The target was a DUF1795 domain-containing protein.

Target sequence: MYTINEGTIDLPDEWKDQSINVVSANGGGAGMTFTITRDQIPWGMDFFEYVEGELKQAGEALTKFTVLTKKSLTICGVDAVEIECTWKAKQGDMNQIITTVNAPTGAMVLTASQQGPLSDKQKAEVRRITSSLNFKPQEDVA

Starting binder sequence: NSEAKAEKMIKNLIEDGEEPYENVLKSGRREAKEGVTDEQIEASALRRTTIILIQLLMQILKQL

Structure prediction before any mutation:
């Protein structure tokens, strides 16, 4: 049984969940886009080791990927890492704040994106949003 | 005109997806650990590229 915002739908159990959430500021005008993506941390891998591997891959994949700041913090009682970064697309300079959260279900990645630098007010709003994360109760697995 | 602008944006979006995909794929094949299949490497590259393209597309739509 697969859960969506409207309820449930019976998808095959062997199908893999590839869910991505996308929301936009200012009704889709000039402003930030916020995405939520999910990944599995390989069994037995340390969360911080996982984050370092993801940073390495981003630097190999993205043109002029540059980490501006990196900090560890706690969100909803679990470890998280916040990265400010830039990289260059042909469409324009991408500016992102990427917060990776060691959620009960795996890595939960919260990304604010826009073209051009984020203002201090925008950065504060991103941090308010990510710090507001609240997990639903974890169901036991027999 | 607006048609030519949209066509250029689409071409740029395609190019902005192709390079990350190829780079992730190349890195994955080079660093593949025991038990990692080509299909897993390709699926990872596709997912990462899809996320990048979604983030870029949302910026492009604001310009149209």
């Amino acid at each position: 049984m697969y859960t969506i915002n409207e309820g449930t739908i019976d998808l095959p159990d062997e199908w893999k969940d590839q869910s991505i959430n996308v929301v936009s500021a200012n009704g889709g005008g000039a402003g930030m886009t916020f995405t939520i993506t999910r990944d599995q941390i390989p069994w037995g891998m340390d969360f911080f080791e996982y984050v370092e591997g993801e940073l390495k891959q981003a630097g190999e994949a993205l043109t002029k990927f540059t980490v501006l700041t990196k900090k560890s913090l706690t969100i909803c009682g679990v470890d998280a890492v916040e990265i400010e970064c830039t990289w260059k697309a042909k469409q324009g300079d991408m500016n992102q704040i990427i917060t990776t959260v060691n959620a009960p279900t795996g890595a939960m990645v919260l990304t604010a994106s826009q073209q051009g630098p984020l203002s201090d007010k925008q950065k504060a709003e991103v941090r308010r949003i990510t710090s507001s994360l609240n997990f639903k109760p974890q169901e036991d697995v027999a | 005109n607006s048609e030519a602008k949209a066509e250029k944006m689409i071409k740029n979006l395609i190019e902005d997806g192709e390079e990350p995909y190829e780079n992730v794929l190349k890195s994955g094949r080079r660093e593949a650990k025991e038990g990692v299949t080509d299909e897993q490497i390709e699926a990872s590259a596709l997912r990462r590229t899809t996320i990048i393209l979604i983030q870029l597309l949302m910026q492009i739509l604001k310009q149209l």

All structures and outcomes described here are computational predictions, not laboratory measurements.

## Design 1: Ile51Leu

The predicted consequence of Ile51Leu, in the binder's second helix, was greatly weakened binding. Ile51 had rested against target Thr37, whereas the variant could not be placed reliably. The site may require the branching of isoleucine, although no contacts were available to confirm this. The starting binder remained the current lead.

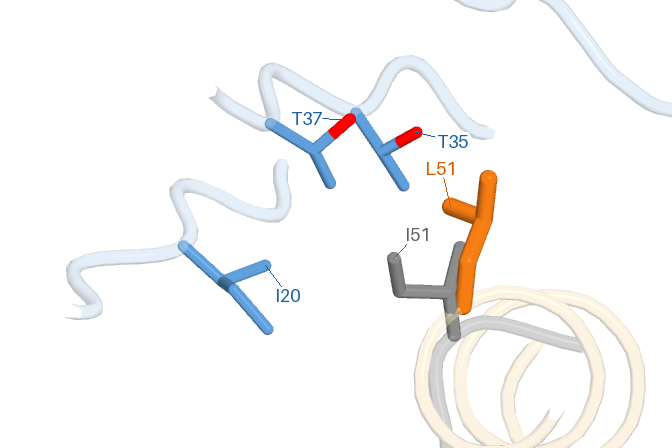
Ile51Leu near target Ile20, Thr35 and Thr37, with the old side chain gray, the new one orange and target residues blue. Each close-up shows one of several predicted models, with close polar atoms joined by dashes; some don't hold up in repeat predictions, and the text doesn't count them.

## Design 2: Val24Phe

According to the prediction, the Val24Phe variant bound better than the current lead. In the first helix, valine had scarcely reached target Gln57 and Ala61, while the larger ring lay against both, probably filling vacant space. The mutation was carried forward.

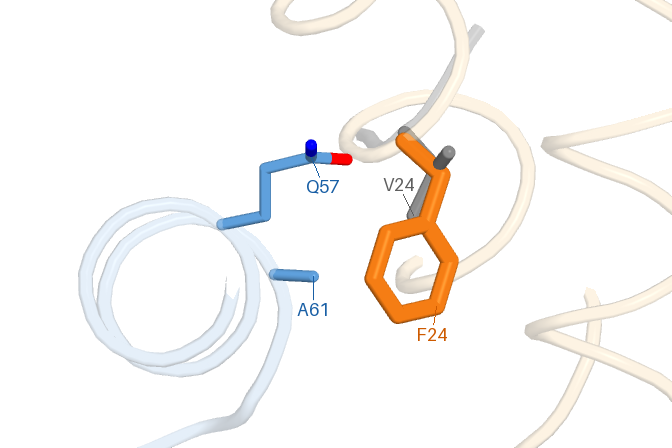
Val24Phe beside target Gln57 and Ala61.

## Design 3: Glu19Asp

Glu19Asp seemed to hurt modelled binding severely and was discarded. Glu19, in the first helix, had only grazed target Thr63, and the variant had no dependable placement. Aspartate keeps the charge on a shorter side chain, and so marginal a contact did not explain the loss.

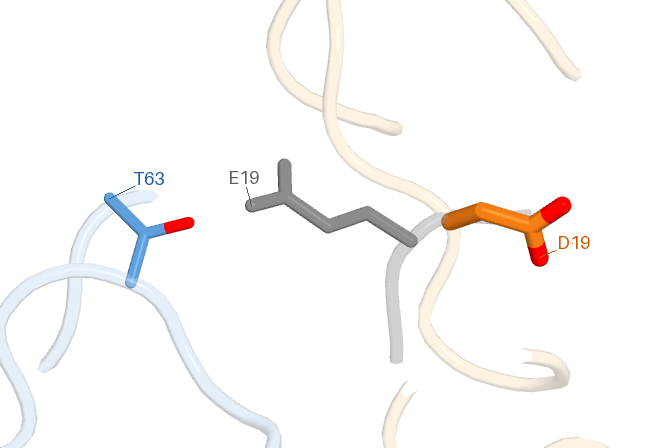
Glu19Asp beside target Thr63.

## Design 4: Ile54Glu and Gln55Asn

Once Ile54Glu and Gln55Asn were introduced into the second helix, the predicted interaction weakened sharply. Ile54 had lightly touched target Ile20 and Val22, and Gln55 had hydrogen-bonded to target Thr35 and Gln96. No reliable complex emerged. A charge beside nonpolar residues, a shortened amide or both could have been responsible, and neither was kept.

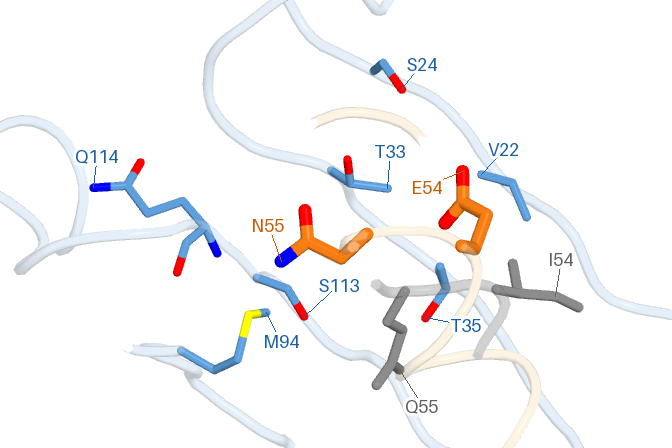
Ile54Glu and Gln55Asn near target Val22, Thr33, Thr35 and Ser113.

## Design 5: Glu19Gln

Glu19Gln preserved predicted binding, leaving the current lead in place. Glutamine brushed target Thr63 much as glutamate had. Since the neutral amide was tolerated and the shorter acid was not, length or helix preference appeared to matter more than charge in this background.

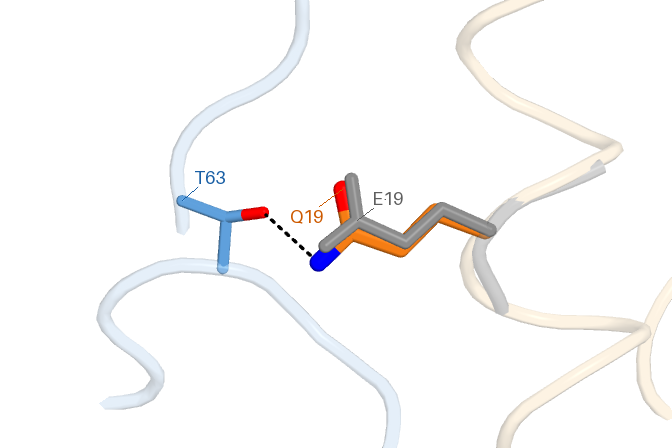
Glu19Gln beside target Thr63.

## Design 6: Phe24Met and Gln55Asn

The variant with Phe24Met and Gln55Asn was predicted to bind far worse than the current lead. Methionine retained contact with target Ala61 but lost Gln57, while asparagine exchanged hydrogen bonds to target Thr35 and Gln96 for one to Ser113. Gln55Asn was shared with design 4, which cast suspicion on it without isolating its effect.

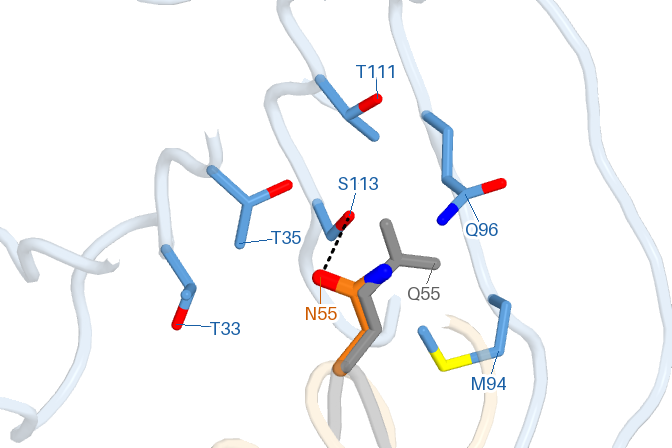
Gln55Asn near target Thr35, Gln96 and Ser113.

## Design 7: Ser27Ile and Arg48Lys

Together, Ser27Ile and Arg48Lys appeared to help computed binding, and both entered the current lead. In the first helix, Ser27 had hydrogen-bonded to target Glu60; isoleucine instead packed against Gln57 and Glu60, whose side-chain carbons can accommodate a nonpolar neighbour. In the second helix, Lys48 retained arginine's salt bridge to target Glu54 and hydrogen bond to Gln57.

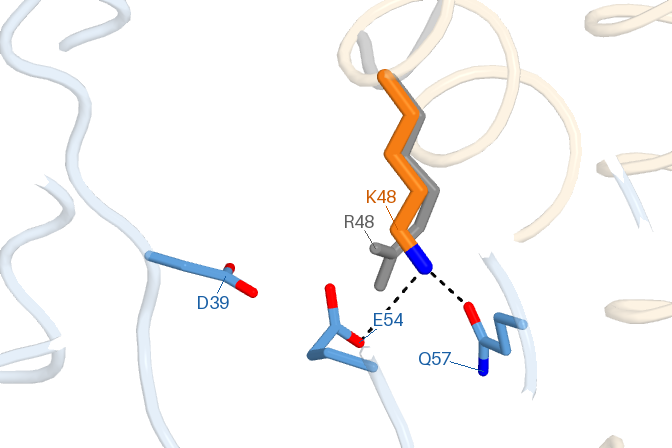
Arg48Lys near target Asp39, Glu54 and Gln57.

## Design 8: Gln63Ser

With Gln63Ser, near the binder's C-terminus, the modelled interaction persisted essentially unaltered. Glutamine had hydrogen-bonded to target Gln115, whereas the shorter serine found no lasting partner, suggesting that this bond contributed little. The mutation was not retained.

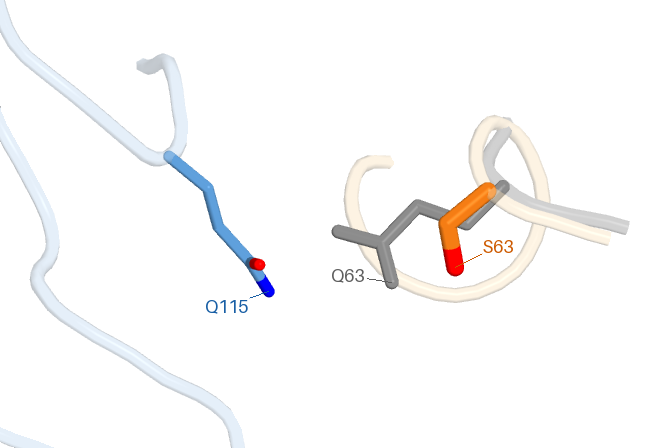
Gln63Ser beside target Gln115.

## Design 9: Lys48Arg

The reversion Lys48Arg had little consequence for predicted binding, and lysine was kept. Both basic residues paired with target Glu54 and hydrogen-bonded to Gln57. Because this variant differed from design 2 only by Ser27Ile, it pointed to isoleucine as the source of the gain in design 7.

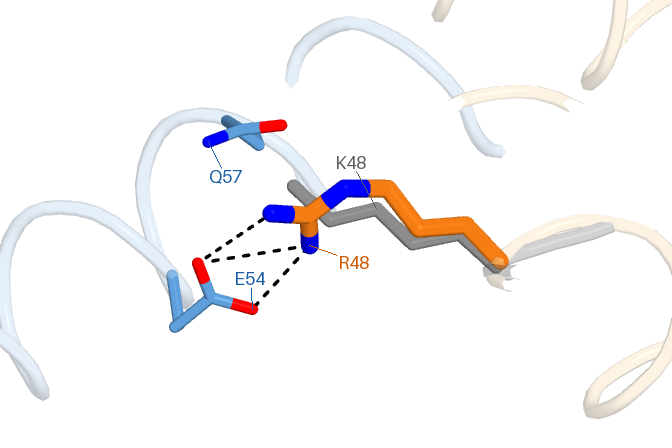
Lys48Arg beside target Glu54 and Gln57.

## Design 10: Arg30Ile and Gln59Leu

In the prediction, the variant carrying Arg30Ile and Gln59Leu bound worse than the current lead. Position 30, in the first helix, lost its salt bridge to target Glu60. Leu59, in the second, still touched target Met94 and Gln114 but could not reproduce glutamine's hydrogen bonds to Thr33 and the backbone of Ser113 and Gln115. Either polar loss might have explained the decline.

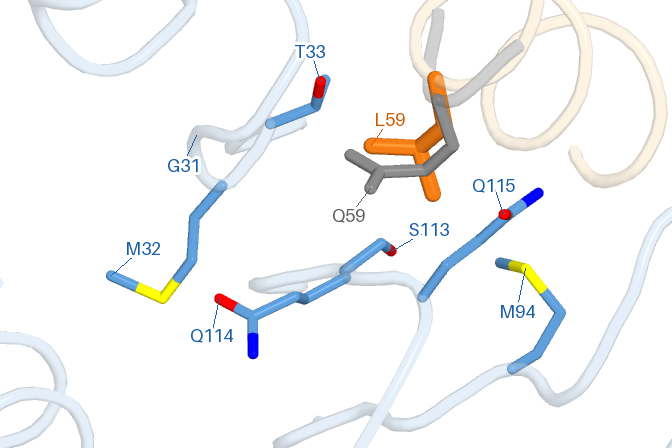
Gln59Leu among target Thr33, Met94, Ser113, Gln114 and Gln115.

## Design 11: Lys62Gln

Lys62Gln, late in the second helix, seemed not to matter for computed binding and was set aside. Glutamine kept the hydrogen bonds to target Thr33 and the Gly31 backbone, losing that to the Met32 backbone. A neutral donor apparently sufficed for these uncharged partners.

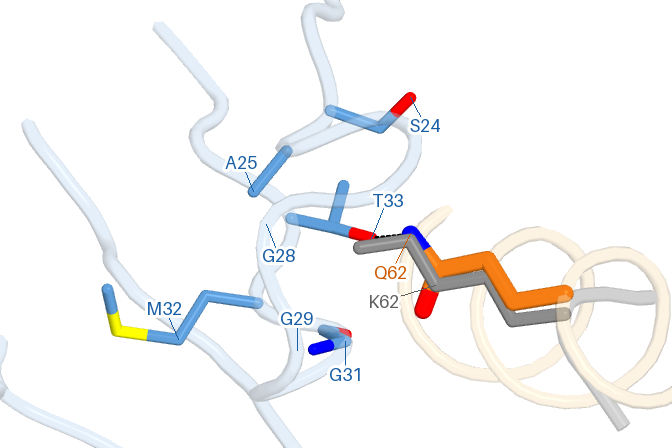
Lys62Gln near target Gly31, Met32 and Thr33.

## Design 12: Gln63Asn

After Gln63Asn was introduced, the predicted interaction stayed about as strong, and the current lead was unchanged. The shorter amide still hydrogen-bonded to target Gln115. Together with the serine variant, this suggested a permissive position.

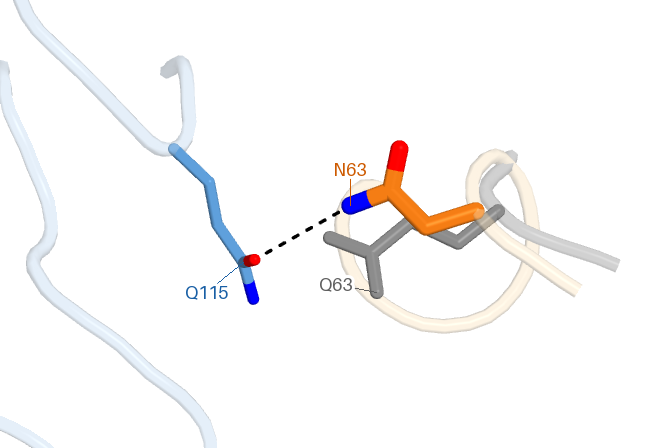
Gln63Asn beside target Gln115.

## Design 13: Asp16Phe

Asp16Phe, in the first helix, resulted in much weaker predicted binding and was rejected. Aspartate had lain against target Ala89 and Lys90 and hydrogen-bonded to the backbone of Lys90 and Gln91. Phenylalanine contacted target Trp87 and Ala89 but could not form those bonds, and binder Met9, Asn12 and Glu15 also lost contacts with the same loop. Aspartate probably anchored the loop in a way that bulk could not.

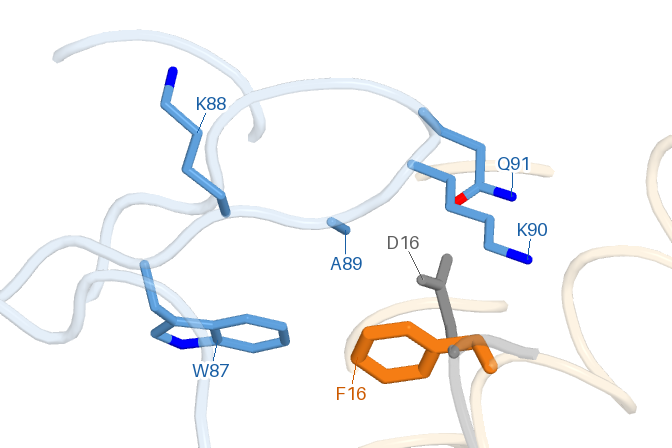
Asp16Phe near target Trp87, Ala89, Lys90 and Gln91.

## Design 14: Lys48Glu

The Lys48Glu variant was computed to bind worse than the current lead. The salt bridge to target Glu54 gave way to two neighbouring negative charges, and the hydrogen bond to target Gln57 disappeared. As lysine and arginine had been interchangeable, positive charge seemed to be the useful property here.

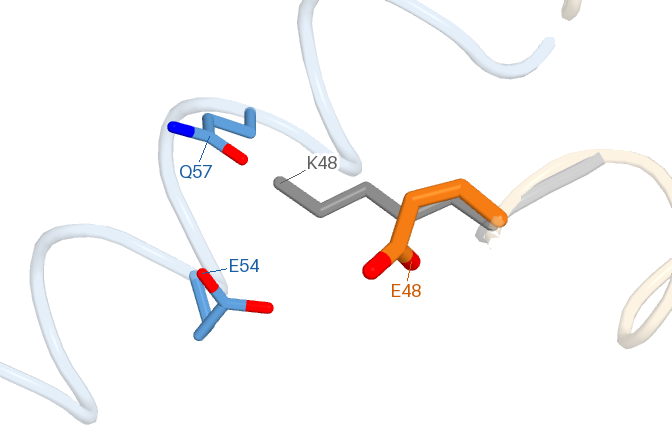
Lys48Glu beside target Glu54 and Gln57.

## Design 15: Pro20Ile

Pro20Ile appeared to help modelled binding greatly, and the variant became the current lead. Proline had contacted target Leu62; isoleucine also reached Trp87, covering more hydrophobic surface. Removing proline may additionally have made the first helix more regular. Nearby, binder Glu19 gained a salt bridge to target Lys90, and binder Asn12 a hydrogen bond to target Gln91, although binder Met9 and Asp16 lost theirs to that residue.

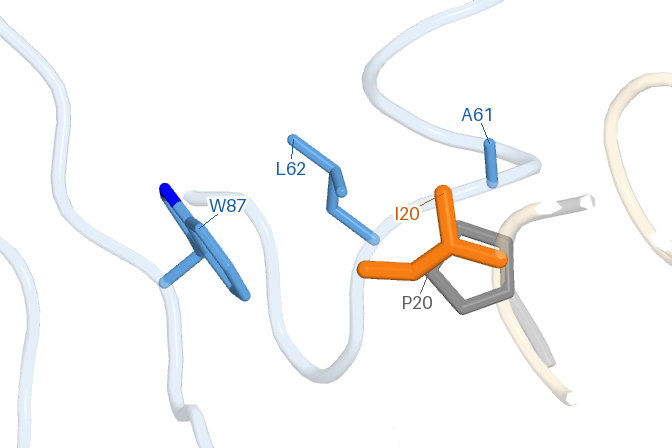
Pro20Ile near target Ala61, Leu62 and Trp87.

## Design 16: Lys62Gln

When Lys62Gln was introduced into this new background, the predicted interaction again held steady, and lysine was retained. Lysine had hydrogen-bonded to the backbone of target Gly29 and Gly31; glutamine kept the Gly31 bond and leaned on Ala30. The loop seemed to accept either donor.

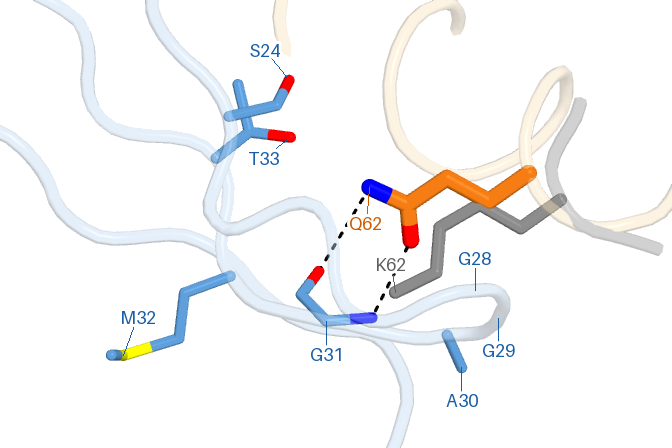
Lys62Gln near target Gly29, Ala30 and Gly31.

## Design 17: Asn12Tyr

The computed consequence of Asn12Tyr, in the first helix, was preserved binding. Asparagine had touched target Lys90 and hydrogen-bonded to Gln91, whereas tyrosine rested against both. Added packing may have offset the lost bond, and the mutation was not adopted.

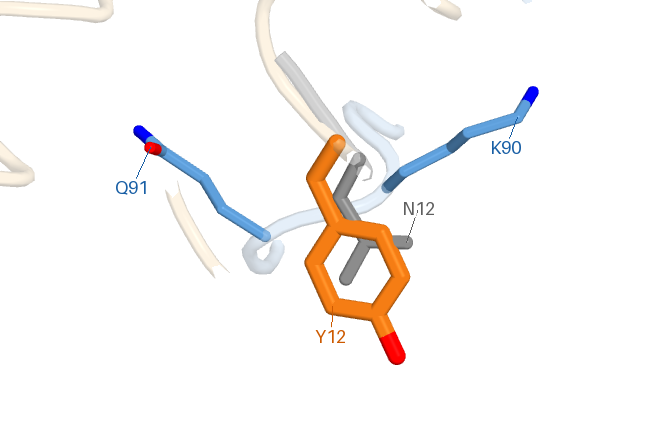
Asn12Tyr beside target Lys90 and Gln91.

## Preferences of the target

Design 15 was the best overall. It carried Pro20Ile, Val24Phe, Ser27Ile and Arg48Lys and was predicted to bind far better than the starting binder.

Final binder sequence: NSEAKAEKMIKNLIEDGEEIYENFLKIGRREAKEGVTDEQIEASALRKTTIILIQLLMQILKQL

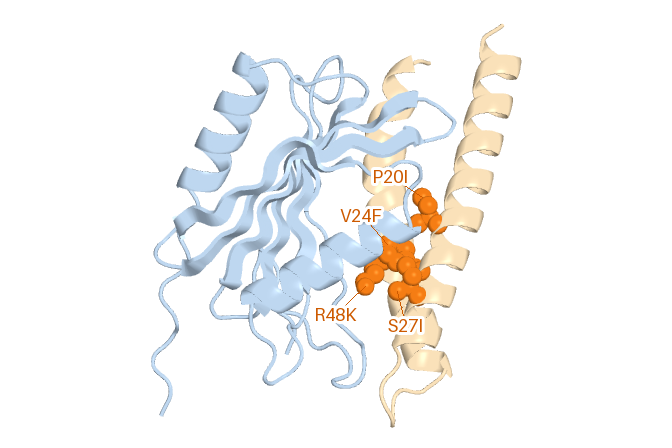
The final complex, with the target pale blue, the binder pale orange and side chains that differ from the start as orange spheres.

The predictions favored substantial nonpolar side chains along the binder's first helix: isoleucine at 20 against target Leu62 and Trp87, and phenylalanine at 24 and isoleucine at 27 against the target helix bearing Gln57 and Ala61. They also favored aspartate at 16, bonded to the backbone of the target's Lys90 loop. In the second helix, they preferred lysine or arginine at 48, opposite target Glu54, and isoleucine at 51, against target Thr37. The polar contacts of binder Arg30, Gln55 and Gln59 appeared worth preserving, as did a nonpolar residue at 54, although these positions were changed only in paired mutations.

Binder positions 12, 62 and 63 tolerated the alternatives tried, and position 19 accepted glutamine before its salt bridge had formed. The predictions disfavored an aromatic ring at 16, the shorter aspartate at 19, a negative charge at 48 and even the conservative change to leucine at 51.